# Fitting a nanobody to a Vulcanisaeta methyltransferase

The target is a SAM-dependent methyltransferase from Vulcanisaeta, possibly just one domain of it: MIRVGKELSNEVPKLYVIGLGPGDPGLITVMGAEVLRKVKLVFIPYSTSSNRSLAYTIVSKYIGPDTQVVFLGFPMVKEPSKEVLMGGNARAICDGLRRYGSAAFVVLGDSSLYSTFYRIKPFIDCDYEP

The starting binder is a nanobody: EVQLVESGGGVVQPGGSLRLSCAASGSVSDVIAMAWYRQAPGKQRELVALIIDEGNTYSADSVKGRFTISRVNAKDTVYLQMNSLRPEDTALYYCYMRIPRGPLYNGYWGQGTLVTVSS

The two are predicted to dock like this:
């Protein structure tokens, strides 16, 4: 489970990393739910159509109908040829943060040897607060 | 561009049934979610039911067991079967679909179809 970052000044964009729990919508934290209700942009990483749909199902309970959603392809197997996608994903995150000021990055599940956000963090080269 | 066209609204007695339908104009791909919202006079628009591209559904507690949402992906069409209607179900019902526009999945709204439940 990834905790929500602290809010700082209005001049620095915020990227909230929110865990969705193991797939039960009732297991999201109160703080995560509050963030989802207030942000105007949500990034949803996925590796299959099934986990994309599951993540969206959970997120949809908390976001409004006008909240923007961006799905980011994250291959399940870490291969050099597929790491190119992280550059594009990171650019989408930076563009979204620049446009909306804050966004949520949601992660399905709370146990992994490698966190989903950790895989893309090295490619994010814009200023933001977690 | 994409237009959502609703139909099936009308006047019905308490205990009656209605079936709402909504179709997207043209052929759209990758509609991840389809939903019905409603807005009663003086109230905020509220989610009634939602269906995801893999068939998972959600319904508001106030309509659970009475309303059933379904979709036909080949026609980009969503339905709401409304049974055991009550006066408090009176509202303008809006179709909603989340459809890709570039990297964003934007929400699109229909114009609304009026459902009136009265004796």
């Amino acid at each position: 489970m990834i905790r929500v970052g602290k809010e700082l000044s209005n001049e620095v964009p915020k990227l909230y990393v929110i865990g969705l729990g193991p797939g039960d919508p009732g297991l999201i934290t109160v703080m995560g739910a509050e963030v989802l209700r207030k942000v105007k942009l949500v990034f949803i990483p996925y590796s299959t159509s099934s986990n994309r749909s599951l993540a969206y199902t959970i997120v949809s309970k908390y976001i409004g109908p006008d909240t923007q959603v961006v799905f980011l392809g994250f291959p399940m197997v870490k291969e050099p040829s597929k790491e190119v996608l992280m550059g594009g994903n990171a650019r989408a995150i930076c563009d979204g943060l620049r446009r909306y000021g804050s966004a949520a990055f949601v992660v399905l599940g709370d146990s992994s040897l490698y966190s989903t956000f950790y895989r893309i963090k090295p490619f994010i080269d814009c200023d933001y607060e977690p | 561009e994409v237009q959502l066209v609703e139909s099936g609204g009308g006047v019905v007695q308490p205990g009656g049934s209605l079936r709402l339908s909504c179709a997207a104009s043209g052929s759209v791909s990758d509609v991840i979610a389809m939903a019905w919202y409603r807005q009663a006079p003086g109230k905020q628009r509220e989610l009634v039911a939602l269906i995801i591209d893999e068939g998972n559904t959600y319904s508001a507690d106030s309509v659970k067991g009475r309303f059933t949402i379904s979709r036909v992906n080949a026609k980009d069409t969503v339905y709401l079967q409304m049974n055991s209607l009550r006066p408090e179900d009176t509202a303008l019902y809006y179709c909603y679909m989340r459809i890709p526009r570039g990297p964003l999945y934007n929400g699109y709204w229909g114009q609304g179809t009026l459902v009136t439940v009265s004796s």

The site on the target spans a helical stretch (S49 to K61), a loop (I63 to T67) and a strand (Q68 to F71). Numbering runs sequentially along each chain, with no antibody scheme. Substitutions are always in the binder, and each mutant is built on and compared with the baseline, the best design so far. All structures and binding outcomes here are computed predictions, not measurements.

## 1. D30A, L50F, Y96L and Y105W

Problem: Do these substitutions improve or spoil predicted binding?

Solution: They tend to spoil it. In the baseline, binder D30 forms a salt bridge with target R52, Y96 hydrogen-bonds to the backbone of target P65, and Y105 rests against target F71. Alanine and leucine cannot make those polar bonds, while positions 50 and 105 gain bulk. The mutant has no reliable pose, and no single substitution can be blamed.

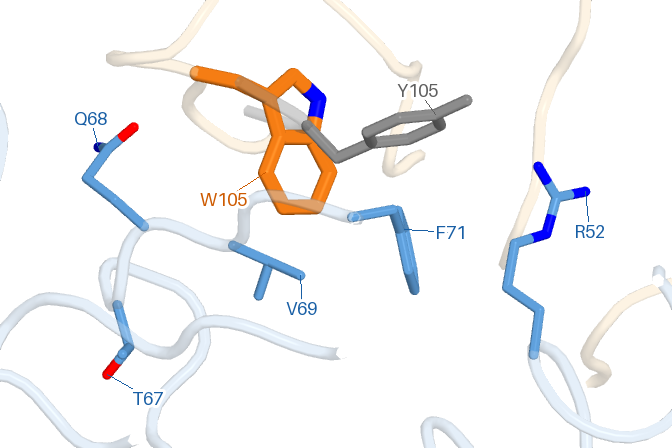
Y105W overlaid on the baseline pose near target R52, V69 and F71, with the old side chain gray, the new one orange and target residues blue. The close-ups each come from a single predicted structure, whose polar contacts are dashed; the description keeps to bonds found in a majority of the models.

## 2. I52L

Problem: Does this mutant gain or lose affinity?

Solution: It is predicted to lose a great deal. Binder I52, in CDR2, lies against S53 and Y56 on the target helix. Leucine is just as large and hydrophobic but branches farther from the backbone, and the model can no longer place the binder with confidence. Shape seems to matter here.

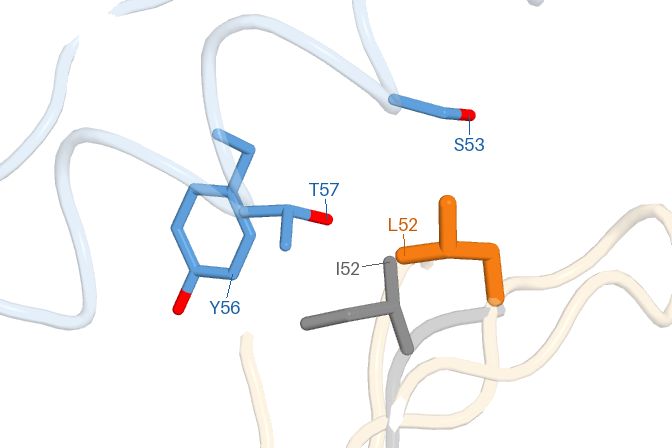
I52L beside target S53, Y56 and T57.

## 3. D30E, I32V, L50S and Y96V

Problem: Does this set strengthen, weaken or preserve binding?

Solution: It weakens binding sharply, by the model's estimate. D30E keeps the charge facing target R52 but lengthens its reach. I32V trims a CDR1 side chain that touches target R52, Y56 and F71, and the other substitutions also remove bulk. Lost packing could explain the uncertain pose, though the effects cannot be separated.

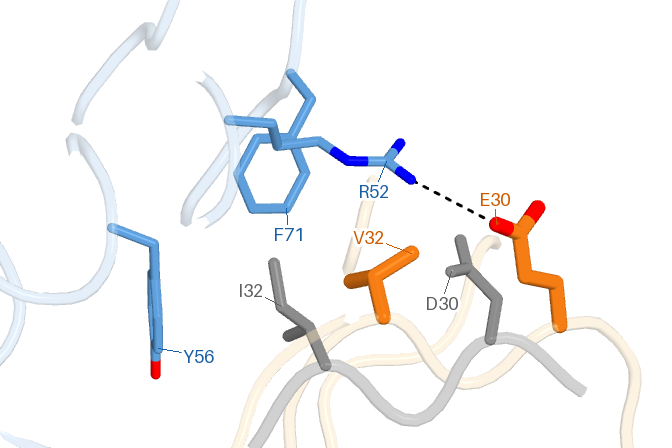
I32V and D30E near target R52, Y56 and F71.

## 4. Y105D

Problem: Is this substitution expected to help or hurt binding?

Solution: It is expected to hurt badly. Binder Y105, in CDR3, makes a backbone-to-backbone hydrogen bond with target V69 and sets its ring against target F71. Aspartate could in principle keep that bond, but it puts a small, charged group beside a hydrophobic surface. That probably explains why no dependable pose emerges.

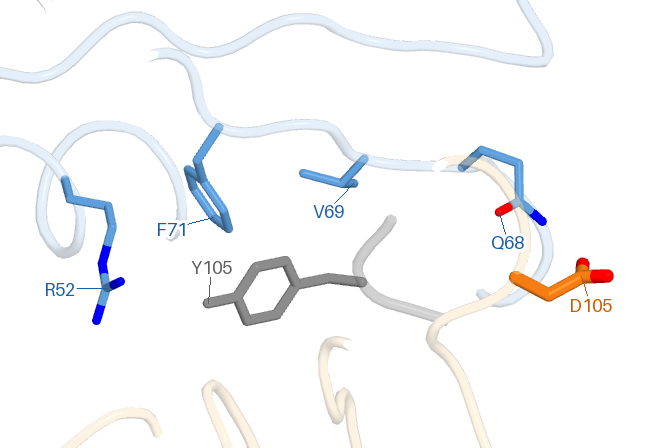
Y105D overlaid on the baseline pose near target Q68, V69 and F71.

## 5. R98T

Problem: Does affinity rise or fall with this substitution?

Solution: Predicted affinity falls steeply. Binder R98, in CDR3, lies along target Y56 and V69 and hydrogen-bonds to Y56 and the backbone of P65 and T67. It thus links the target's helix, loop and strand. Threonine is presumably too short to span them, and the binder's placement becomes uncertain.

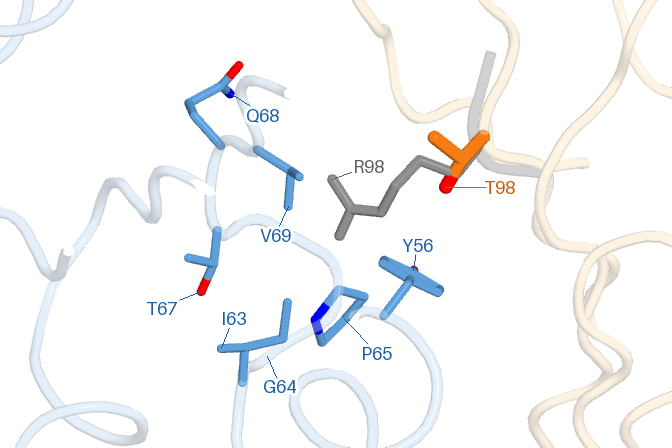
R98T overlaid on the baseline pose near target Y56, P65, T67 and V69.

## 6. I32F

Problem: Does this mutant bind more strongly, more weakly or as before?

Solution: More strongly, by this estimate. Phenylalanine meets the same target residues as isoleucine, R52, Y56 and F71, and its broad ring plausibly fits those aromatic neighbors better.

Contacts also shift elsewhere. Binder Y37 and Y96 let go of target P65, Y37 hydrogen-bonds to the backbone of target S60, and binder L47 and L50 settle against target S60 and T57, respectively. I32F joins the baseline.

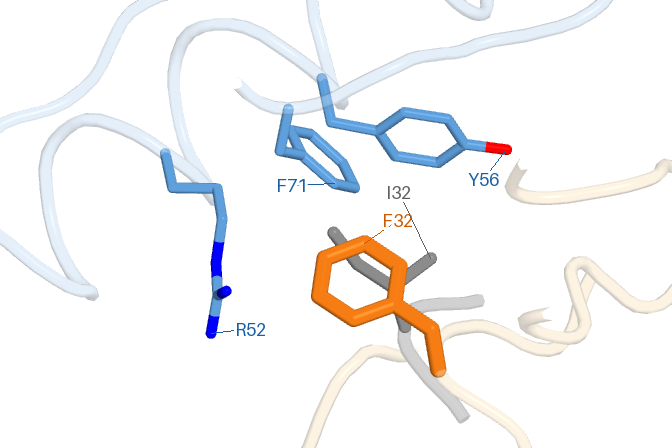
I32F beside target R52, Y56 and F71.

## 7. Y96R

Problem: Does this substitution improve or spoil modeled binding?

Solution: It spoils it severely. Binder Y96, at the base of CDR3, now only grazes target Y56. Arginine reaches the backbone of target P65, and binder E54 gains a hydrogen bond to target S49. But binder Y37 loses its bond to target S60, L50 leaves target T57, and Y105 loses its backbone bond with target V69. The new bonds seem to come at the expense of the wider fit.

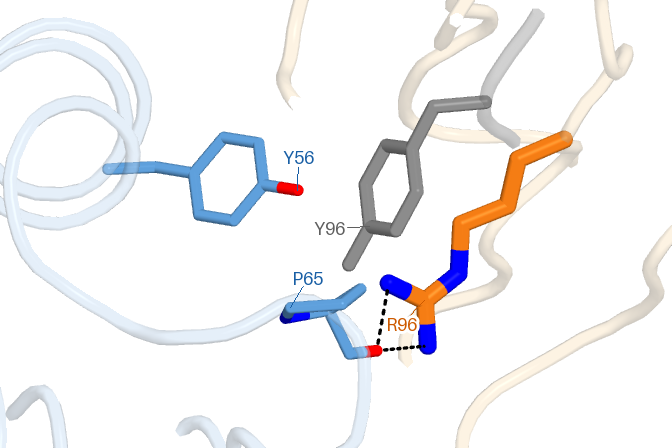
Y96R near target Y56 and P65.

## 8. A33R

Problem: Does this mutant gain or lose affinity against the baseline?

Solution: The prediction is a heavy loss. Binder A33, in CDR1, holds its methyl group against target Y56. There is probably no room for a long, charged arginine, and the model finds no convincing arrangement of the complex.

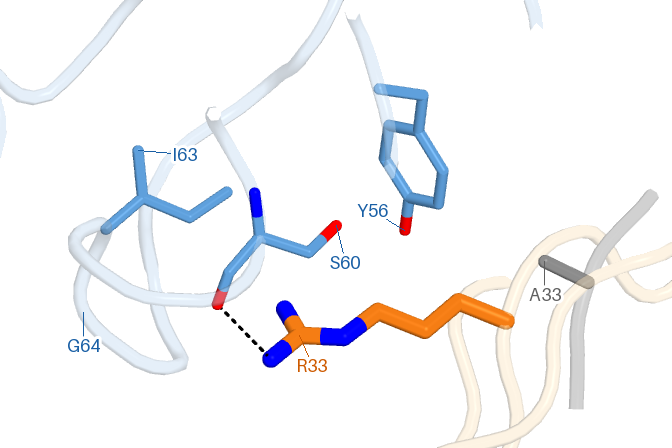
A33R near target Y56, S60, I63 and G64.

## 9. F32Y

Problem: Does this substitution strengthen, weaken or preserve binding?

Solution: It roughly preserves it, as modeled. Tyrosine keeps the ring against target Y56 and F71 but drops the contact with target R52, which suggests that the aromatic neighbors matter more. The baseline keeps F32.

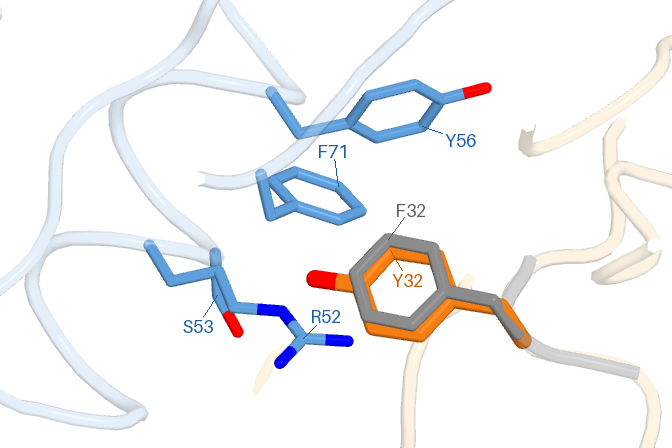
F32Y beside target R52, S53, Y56 and F71.

## 10. N106S

Problem: Does this substitution help or hurt predicted binding?

Solution: It tends to help. Binder N106, in CDR3, only brushes target Q68, whereas the shorter serine hydrogen-bonds to it. That bond apparently outweighs the packing lost between binder L47 and target S60, and between binder R98 and target V69. N106S is carried forward.

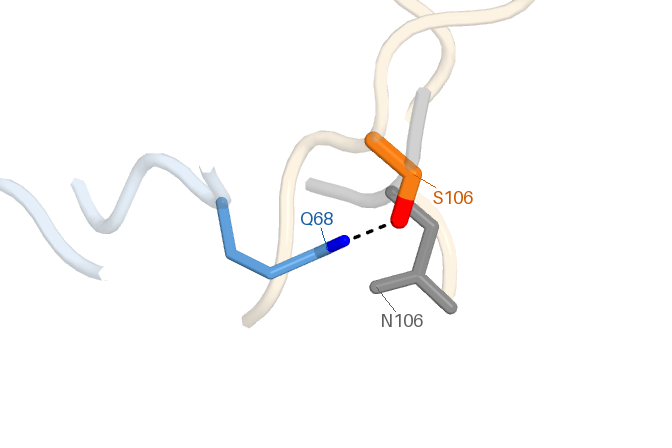
N106S beside target Q68.

## 11. F32Y, I52H, N56D and P103I

Problem: Does this combination gain or lose affinity?

Solution: It is predicted to gain. Binder I52 touches target S53 in the baseline. Histidine lies against both S53 and Y56 and hydrogen-bonds to T57 and the S53 backbone, so its polar ring seems well suited to this helix. In CDR3, I103 makes a hydrophobic contact with target V70, which proline hardly reached.

Binder Y32 again sits against target Y56 and F71, position 56 stays peripheral, and L50 leaves target T57. Positions 52 and 103 are plausible sources of the gain, but neither is isolated. All four substitutions enter the baseline.

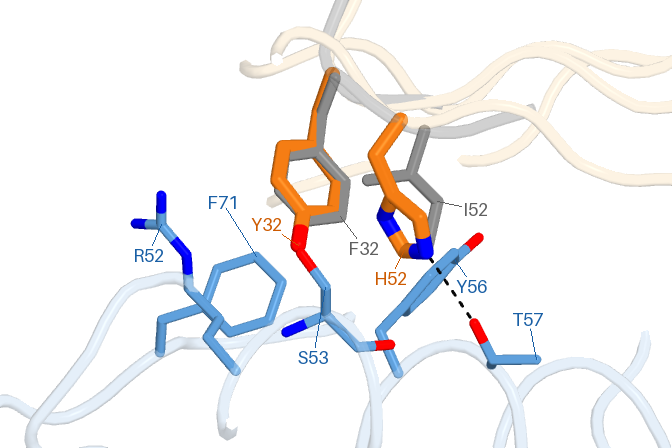
F32Y and I52H near target S53, Y56, T57 and F71.

## 12. L104I

Problem: Is binding stronger, weaker or unchanged with this substitution?

Solution: About unchanged, by this estimate. Binder L104, in CDR3, skims target L41, Q68, V69, V70 and Y100. Isoleucine sits more firmly against Q68, while binder R45 and Y58 pick up contacts with target P65 and P25, respectively. These additions bring no clear predicted benefit, so L104 stays.

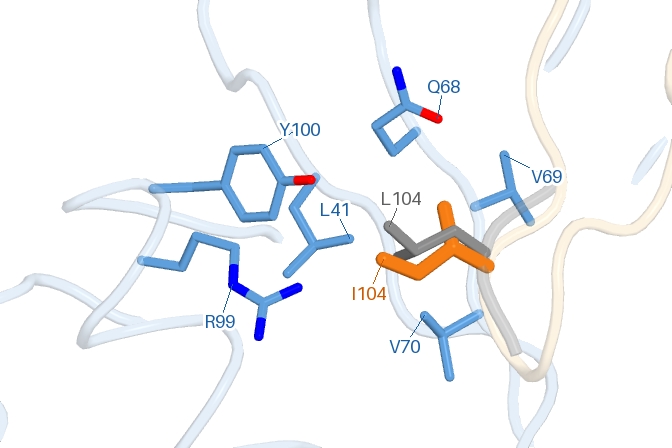
L104I near target L41, Q68, V70 and Y100.

## 13. Y32R, Y58N, Y105F and S106Y

Problem: Does this set improve or spoil binding?

Solution: It is predicted to spoil it badly, leaving no trustworthy pose. Y32R removes the ring beside target Y56 and F71, and Y58N removes the one against target T57. S106Y replaces the small partner of target Q68 with a bulky one, while Y105F only deletes a hydroxyl. Any of them could contribute.

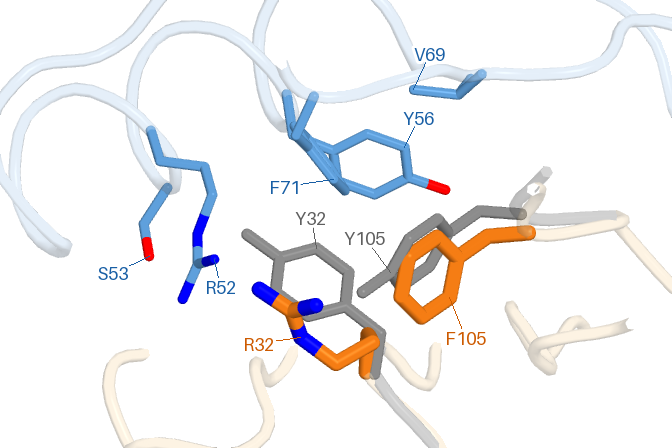
Y105F and Y32R overlaid on the baseline pose near target Y56, V69 and F71.

## 14. Y58F, R98D, I103V and L104W

Problem: Does this mutant bind more or less tightly?

Solution: Far less tightly, the model predicts, and its pose is unresolved. R98D shortens and reverses the charge of the side chain that bonds to target Y56 and T67. Given R98T, it is the leading suspect. However, the changes beside target T57 (Y58F) and V70 (I103V, L104W) may also play a part.

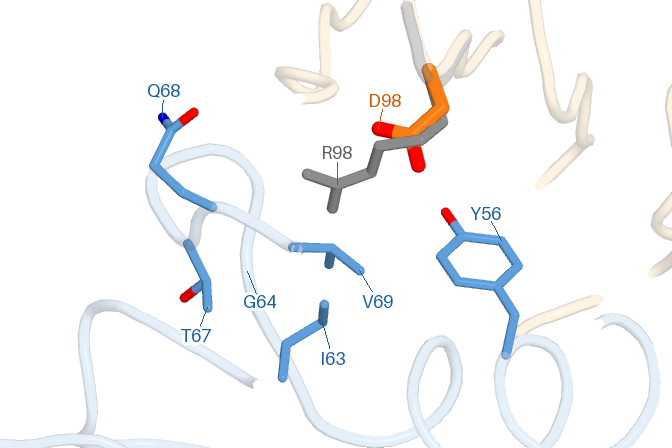
R98D overlaid on the baseline pose near target Y56, T67 and V69.

## 15. Y32R, L50F, Y96N and G107R

Problem: Do these substitutions strengthen, weaken or preserve binding?

Solution: They weaken it greatly, by this estimate. Binder position 32 again trades its ring for a charge. L50F adds bulk against target Y56, Y96N shrinks a side chain near it, and G107R adds a long one near target P65. With no credible pose, the cause remains open.

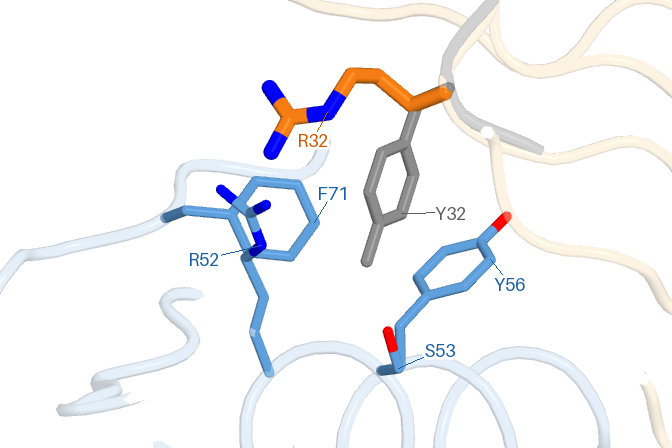
Y32R overlaid on the baseline pose near target R52, Y56 and F71.

## 16. Y32S

Problem: Is this substitution likely to help or hurt binding?

Solution: The modeled effect is very harmful. Serine keeps a hydroxyl but lacks the ring that covers target Y56 and F71, and the binder no longer docks convincingly. Since isoleucine, phenylalanine and tyrosine all support a pose, position 32 appears to need nonpolar bulk.

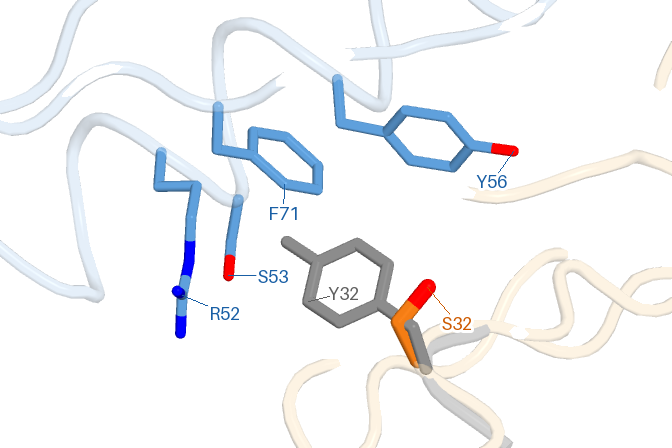
Y32S overlaid on the baseline pose near target R52, Y56 and F71.

## 17. H52W, E54D, I103G and Y105F

Problem: Does this combination raise or lower affinity?

Solution: It lowers predicted affinity dramatically. Tryptophan may crowd the target helix where binder H52 bonds to S53 and T57, and aspartate may fall short of target S49, the partner of binder E54. Glycine offers no side chain to target V70, while F105 retains a ring. The pose is too uncertain to tell these effects apart.

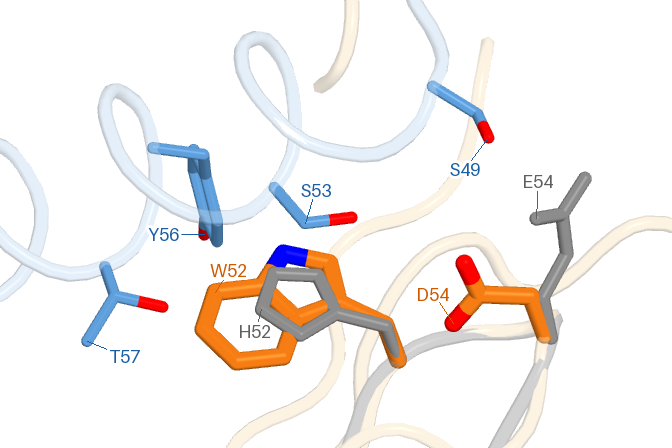
H52W and E54D overlaid on the baseline pose near target S49, S53, Y56 and T57.

## 18. L104F

Problem: Does this substitution strengthen, weaken or preserve binding?

Solution: It more or less preserves it, by this estimate. Phenylalanine turns the light contacts of binder L104 into packing against target L41, Q68, V70, R99 and Y100. The contacts do not explain why this brings no clear gain. The baseline keeps leucine.

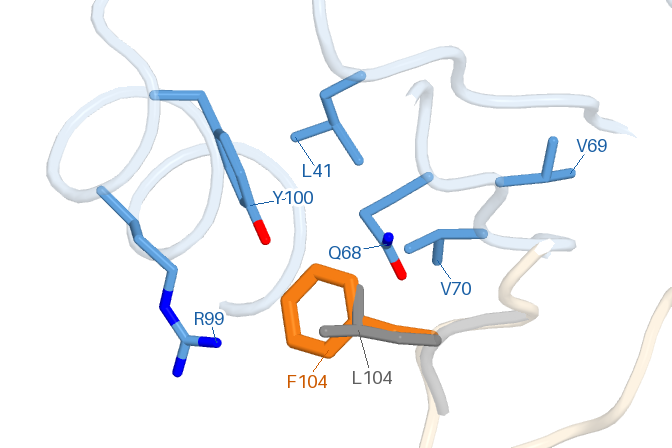
L104F near target L41, Q68, V70, R99 and Y100.

## What this target wants

The best design is mutant 11, which carries I32Y, I52H, N56D, P103I and N106S relative to the start. Its interface is modeled with confidence, and its predicted binding is far better than the starting nanobody's.

Its sequence is: EVQLVESGGGVVQPGGSLRLSCAASGSVSDVYAMAWYRQAPGKQRELVALIHDEGDTYSADSVKGRFTISRVNAKDTVYLQMNSLRPEDTALYYCYMRIPRGILYSGYWGQGTLVTVSS

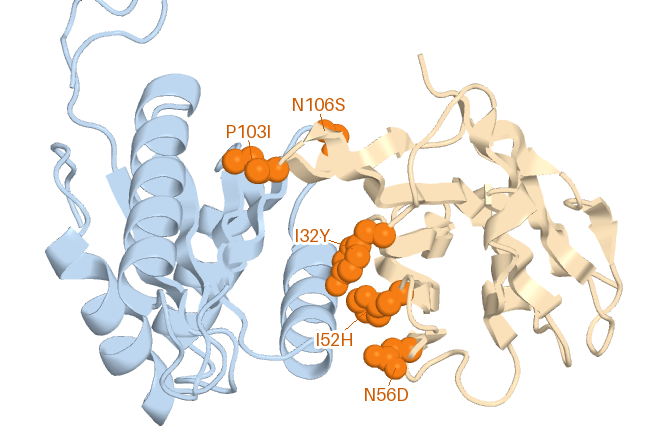
The final complex, with the target pale blue, the binder pale orange and the side chains that differ from the start as orange spheres.

The predictions favor a binder built around target Y56 and F71. That means phenylalanine or tyrosine at binder position 32, a small alanine at 33, a long, hydrogen-bonding arginine at 98 and a ring at 105, where tyrosine also pairs its backbone with target V69.

Around that core, they favor serine at binder position 106 for target Q68. Histidine at 52 and isoleucine at 103 look well matched to the target helix and V70, though their support comes only from a combined mutant. Position 104 accepts leucine, isoleucine or phenylalanine about equally.

The models argue against serine at binder position 32, arginine at 33 or 96, leucine at 52, threonine at 98 and aspartate at 105. They also suggest that a new contact is worth little if it disturbs the fit across the target's helix and strand.